# Substitutions in a minibinder against a BrnT family toxin

The target is a bacterial BrnT family toxin.

Target sequence: MCVGQVVFEWNNEKNAKNKKKHGVDFEEAITIFFNMPLRVVFDPDHSEKEDRYIAIGISIKSRTLVVVHCESEDGKLVRIISARKATKNEAKILLGE

Starting binder sequence: MNNSEDKQLTIIFSEAASAAFRFMMFLQRLRSAGRESEEIEKVIEELMSIVKEEFEEVIEELQ

Folding the sequences together gives this model.
């Protein structure tokens, strides 16, 4: 019987640096993709080589995070680039309304 | 361990939930590109509810 899957990918060294710098590891970051509310916006400043997106959502630790990511062309793999806590303004603008 | 390699984390879903996730992400990107509508918002919510239900079971088992 076939099952489906969603694959997340990241560089281990970047994850460690991100946790040291921002207090967020990528294991927590991916949980926002499975919770509501979730908003994803295109990142025009970094999409010249590959399409990068910014997701804002609520993690399993109940923190609002901003997660920069990109996807493979077939949409089966999500690569995490960076993650941090959202500012109050970011949470209000992206999640408010 | 001094490992700079990439890590992959695989979340196993039903075929329906994995398809719902991919389509929800696609619609999120369409909305970002300016294709916003009440219908798109409603579909995103329905797809995410399918995915979230299965993900909550996975999270409970990991805790």
């Amino acid at each position: 019987m076939c099952v489906g899957q969603v694959v997340f990918e990241w560089n281990n060294e970047k994850n460690a640096k991100n946790k040291k710098k921002h207090g967020v590891d990528f294991e927590e970051a991916i949980t926002i993709f499975f919770n509501m509310p979730l908003r994803v916006v295109f990142d025009p400043d970094h999409s010249e080589k590959e399409d990068r997106y910014i997701a804002i959502g609520i993690s399993i630790k109940s923190r609002t995070l901003v997660v920069v990511h990109c996807e493979s062309e077939d949409g089966k793999l999500v690569r995490i680039i960076s993650a941090r806590k959202a500012t109050k303004n970011e949470a209000k603008i992206l999640l408010g309304e | 361990m001094n490992n700079s390699e990439d890590k992959q984390l695989t979340i196993i879903f039903s075929e329906a939930a994995s398809a719902a996730f991919r389509f929800m992400m696609f619609l999120q990107r369409l909305r970002s590109a300016g294709r916003e509508s009440e219908e798109i918002e409603k579909v995103i919510e329905e797809l995410m509810s399918i995915v979230k239900e299965e993900f909550e079971e996975v999270i409970e088992e990991l805790q």

All structures and binding effects described here, however plausible, are computed predictions and not measurements.

## The binder strand and the end of the first helix

The first candidate, with D6E and T10I in the binder's strand, ranks level with the starting design and is not kept. Glu6 gains a salt bridge to target Arg79 but, like the aspartate, lies near the negative charge of target Glu9. Ile10 rests on target Gln5 and Val7 just as threonine does.

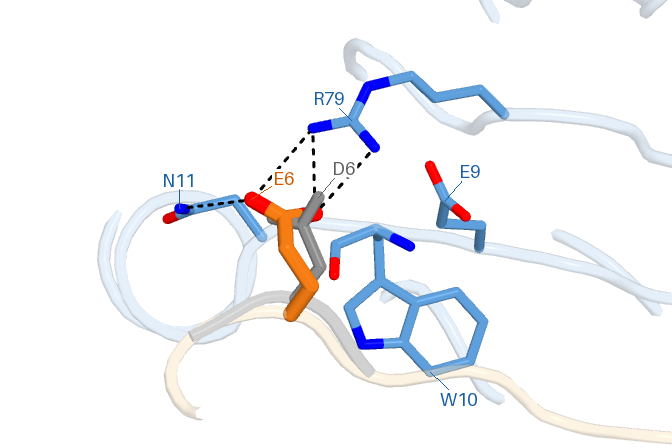
D6E is shown with the old side chain in gray, the new one in orange, and target Glu9, Trp10, Asn11 and Arg79 in blue. The close-ups each come from a single predicted structure, whose polar contacts are dashed; only those that persist from model to model count as bonds in the text.

Combining D6S with F13Y is predicted to diminish binding. Ser6 escapes the repulsion from target Glu9 but loses the hydrogen bond to target Asn11. Tyr13 keeps the phenylalanine's contacts with target Val6 and Phe34, although its hydroxyl may suit these nonpolar neighbors poorly. Either substitution could be responsible.

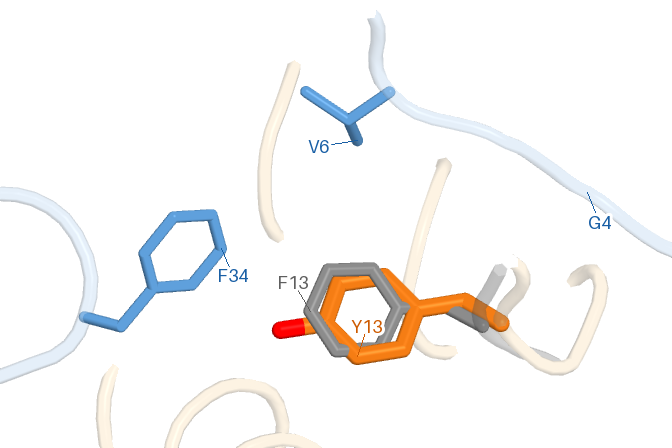
F13Y is shown with target Gly4, Val6 and Phe34.

S32A, in the first helix, ranks higher and becomes the best design so far. Alanine gives up serine's hydrogen bond to the backbone of target Phe42 while staying against target Val41. That bond may not repay the cost of stripping water from a hydroxyl group.

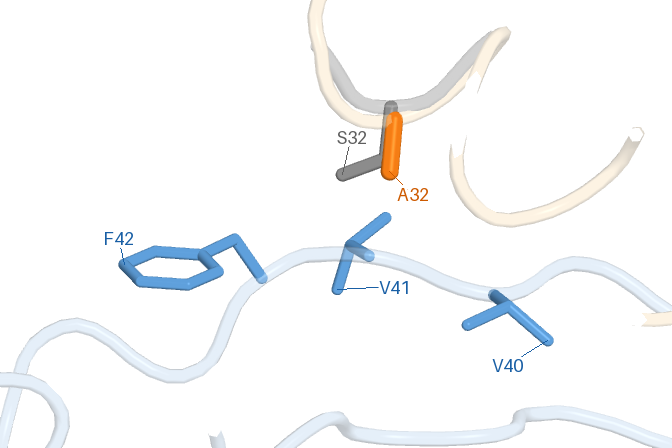
S32A appears beside target Val40, Val41 and Phe42.

S4N in the N-terminal loop and L9V in the strand leave predicted binding essentially unchanged, and neither is retained. Asn4 only grazes the target, where serine has no stable contact. Val9 preserves leucine's backbone pairing with target Phe8 and its contacts with Trp10 and Ile30, so a shorter nonpolar side chain seems adequate.

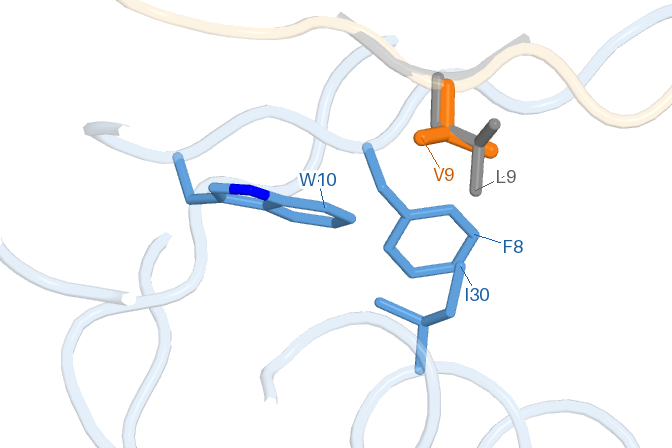
L9V is drawn with target Phe8, Trp10 and Ile30.

The candidate carrying K7T and Q28E is predicted to bind far worse, and it cannot be placed reliably on the target. In the best design so far, Lys7 lies against target Trp10 and forms a salt bridge with Glu27, while binder Gln28 hydrogen-bonds to the backbone of target Leu38 and Val40. Threonine lacks the charge and glutamate lacks the amide's hydrogen-bond donor, so either loss could matter.

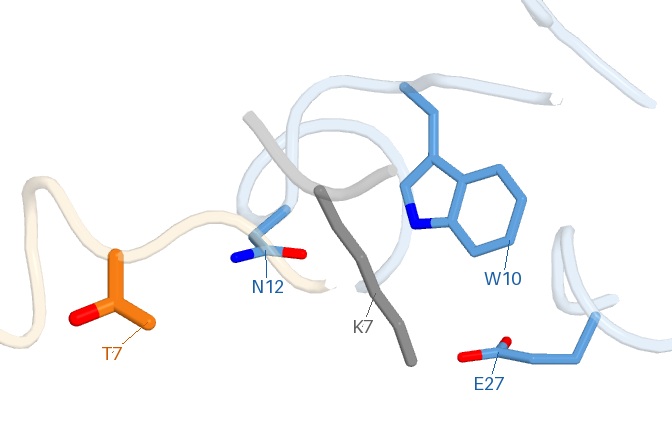
The K7T variant is laid onto the earlier design's pose, with target Trp10, Asn12 and Glu27.

## Along the two helices

R31D and I59L, one in each helix, give a design that is inferior by the score. Aspartate removes the like-charge pairing of binder Arg31 with target Arg39, but also the packing between them. Leu59 still touches target Ile60. Elsewhere, binder Gln28 loses its bond to target Val40, among other shifts, so the cost may be partly indirect.

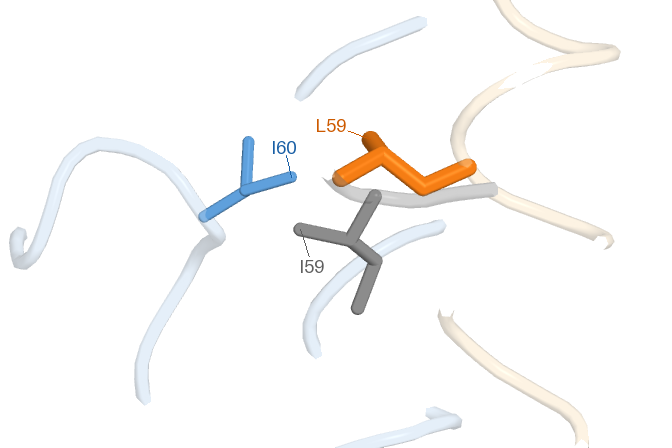
I59L is shown next to target Ile60.

A33R with I59K is predicted to boost binding, and both are carried forward. Whereas Ala33 has no stable partner, Arg33 lies against target Phe42, forms a salt bridge with Asp51 and hydrogen-bonds to Tyr53. Lys59 gives up the contact with target Ile60. The arginine's reach and charge are the likelier source of the gain, though neither substitution is tested alone.

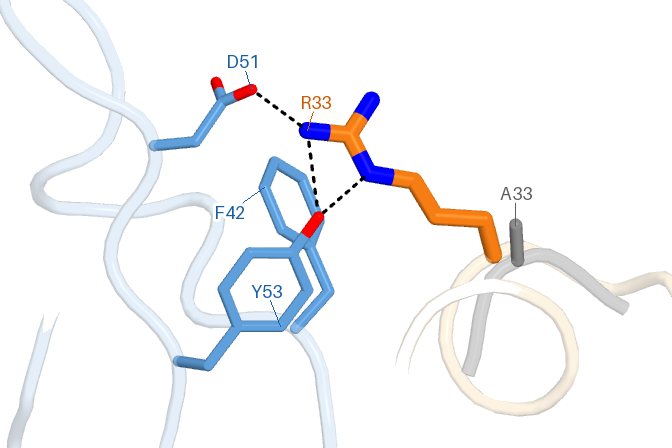
A33R is shown with target Phe42, Asp51 and Tyr53.

F26K, in the first helix, ranks lower than the best design so far. Neither side chain makes lasting contact with the target, so the contacts do not explain the result. Phenylalanine may instead support the binder's own fold.

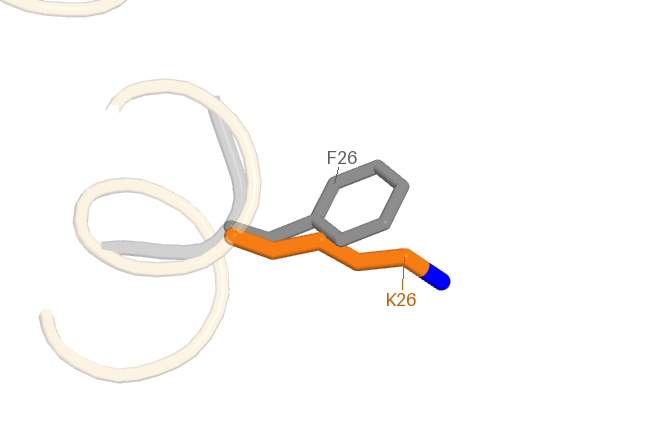
F26K is shown with no target residue near enough to draw.

With A32M, the design is expected to be a weaker binder. Ala32 now nestles among target Val41, Phe42 and Tyr53, whereas methionine contacts Val40 and Val41, and binder Arg33 loses its salt bridge to target Asp51. The longer side chain probably crowds this site.

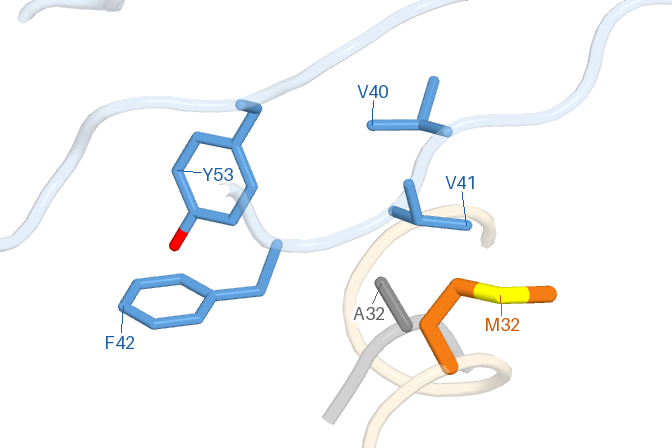
A32M appears among target Val40, Val41, Phe42 and Tyr53.

## Around target Trp10 and Phe34

The pair L9Y and F55R ranks far lower. Tyr9 keeps the strand pairing and the contact with target Trp10, and also reaches Ile30. In the second helix, Arg55 still meets target Phe34 but loses the phenylalanine's contact with Thr31. Placing a charge on this largely nonpolar surface is a plausible cause, although the bulkier tyrosine may contribute.

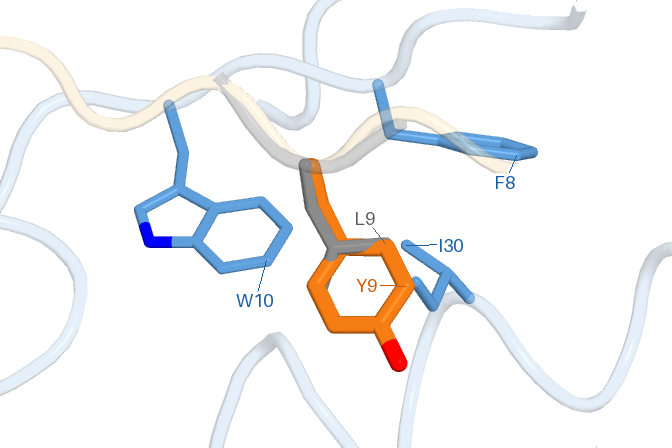
L9Y is drawn with target Phe8, Trp10 and Ile30.

K7R is predicted to bind about equally well and is not adopted. Arginine retains lysine's backbone bond and packing with target Trp10 but lacks the salt bridge to Glu27, which suggests that this bridge is dispensable.

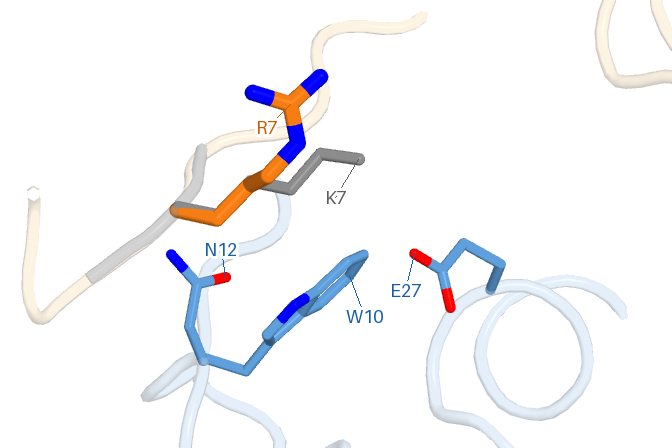
K7R is shown with target Trp10, Asn12 and Glu27.

Together, F55E and L62M in the second helix are predicted to diminish binding sharply. Glu55 loses the ring's contacts with target Thr31 and Phe34, and Met62 loses leucine's glancing contact with Thr31. Both candidates that put a charge at position 55 fare much worse, pointing to a need for nonpolar packing there, though each carries a second substitution.

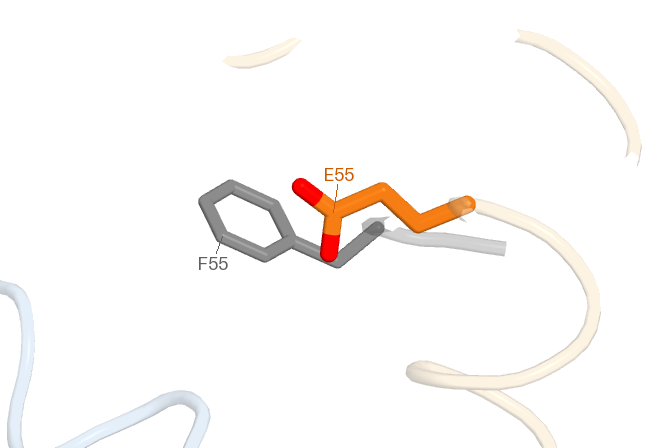
F55E is shown with the old binder laid onto the new pose and no target residue near enough to draw.

## The target's N-terminal strand and the first binder helix

The candidate with S18A and E41D is superior by the score and becomes the best design so far. In the first helix, Ala18 stays against target Gly4 while giving up a hydrogen bond to the backbone of Gln5. In the second, Asp41 loses glutamate's salt bridge to target Arg39. These losses do not explain the gain, which might reflect alanine's preference for helices and its easier burial.

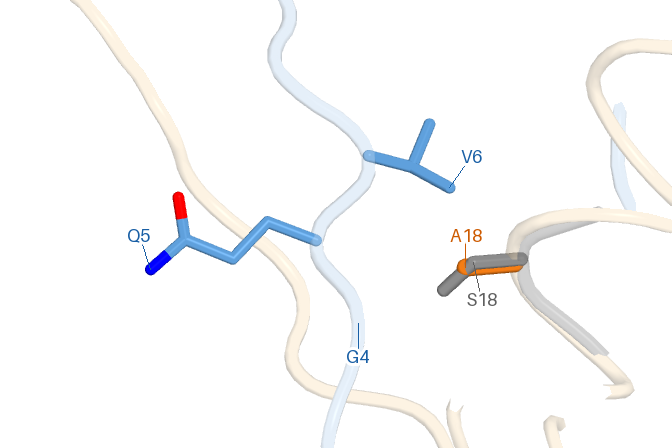
S18A appears beside target Gly4, Gln5 and Val6.

F13M combined with M25K is predicted to bind worse. Met13 keeps the backbone bond to target Gly4 but loses the ring's packing against Val6 and Phe34. Lys25 gains a salt bridge to target Glu71 but leaves Phe33, and binder Gln28 loses its bonds to the target backbone. The new charge pair apparently cannot make up for these losses.

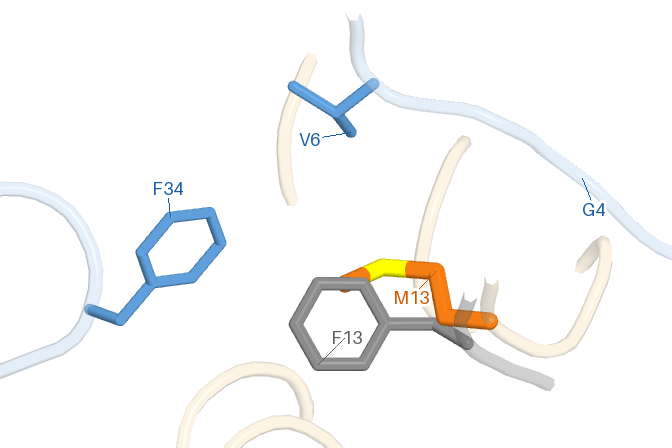
F13M is shown with target Gly4, Val6 and Phe34.

D6E, this time with T10V, makes no appreciable difference to the ranking and is set aside. Position 6 trades contacts with target Trp10 and Arg79 for a hydrogen bond to Asn11, while Val10 keeps threonine's contacts with target Gln5 and Val7. As in the first candidate, both positions seem to tolerate conservative changes.

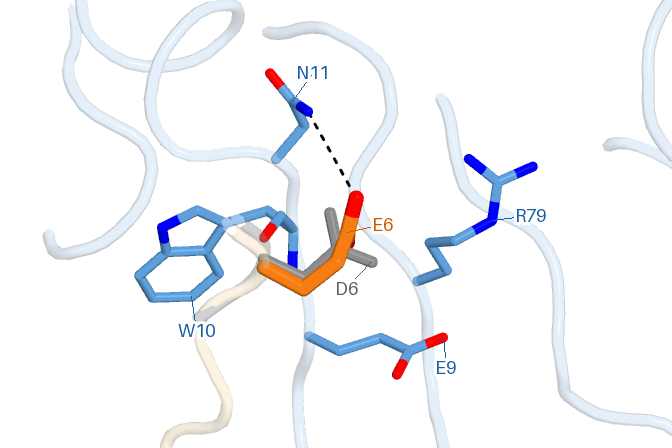
D6E is drawn with target Glu9, Trp10, Asn11 and Arg79.

A much weaker binder is expected from E15D and A32R, at opposite ends of the first helix. Asp15 preserves the contacts with target Cys2 and Val3. Arg32 touches target Phe42 in place of Val41 and Tyr53, and binder Arg33 loses its hold on target Phe42, Asp51 and Tyr53. The resemblance to A32M suggests that bulk at position 32 is the main problem.

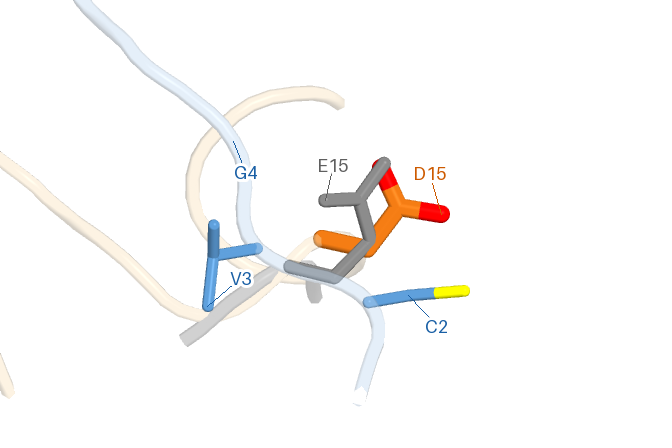
E15D is shown with target Cys2, Val3 and Gly4.

Pairing A32R with the loop substitution E5F ranks lower than the best design so far. Phe5 keeps the glutamate's backbone pairing with target Asn12. Arg32 finds no stable partner, and binder Arg33 again leaves target Phe42, consistent with crowding, although an effect of E5F cannot be excluded.

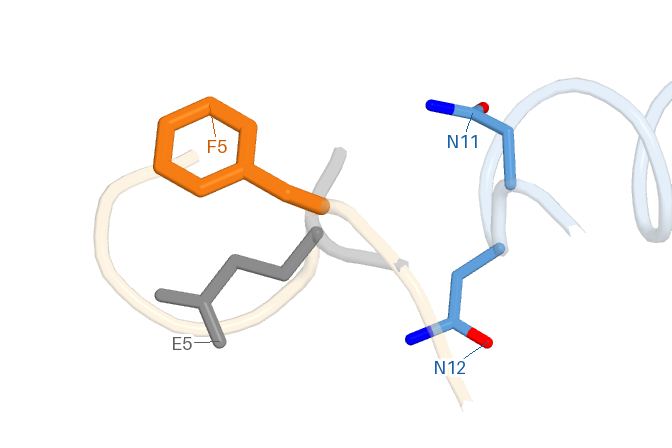
E5F appears with target Asn11 and Asn12.

## The whole interface

The best design overall carries S18A, S32A, A33R, E41D and I59K. It is predicted to bind far better than the starting design, and its interface is modelled with confidence.

Final binder sequence: MNNSEDKQLTIIFSEAAAAAFRFMMFLQRLRARGRESEEIDKVIEELMSIVKEEFEEVKEELQ

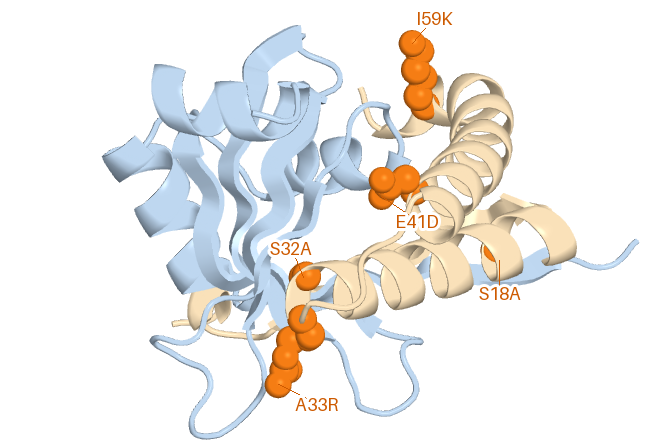
The final complex is shown with the target in pale blue, the binder in pale orange and the side chains that differ from the start as orange spheres.

The predictions favor a binder whose strand pairs with the target backbone from Gly4 to Trp10, backed by nonpolar side chains over target Val6, Phe33 and Phe34. Binder Phe13, Met25 and Phe55 help cover this patch, as do the untested Ile11, Phe21, Met48 and Val51. Candidates that put a charge at position 25 or 55, or replace Phe13, rank lower, though always with a second substitution present. Lysine or arginine serves at binder position 7, and positions 6, 9 and 10 accept conservative changes.

In the first helix, the predictions favor alanine at position 32 and, less certainly, alanine at 18, glutamine at 28 to bond with the target backbone, and arginine at 33 to reach target Phe42, Asp51 and Tyr53. They disfavor large side chains at position 32, lysine in place of Phe26, and salt bridges gained at the expense of nonpolar packing.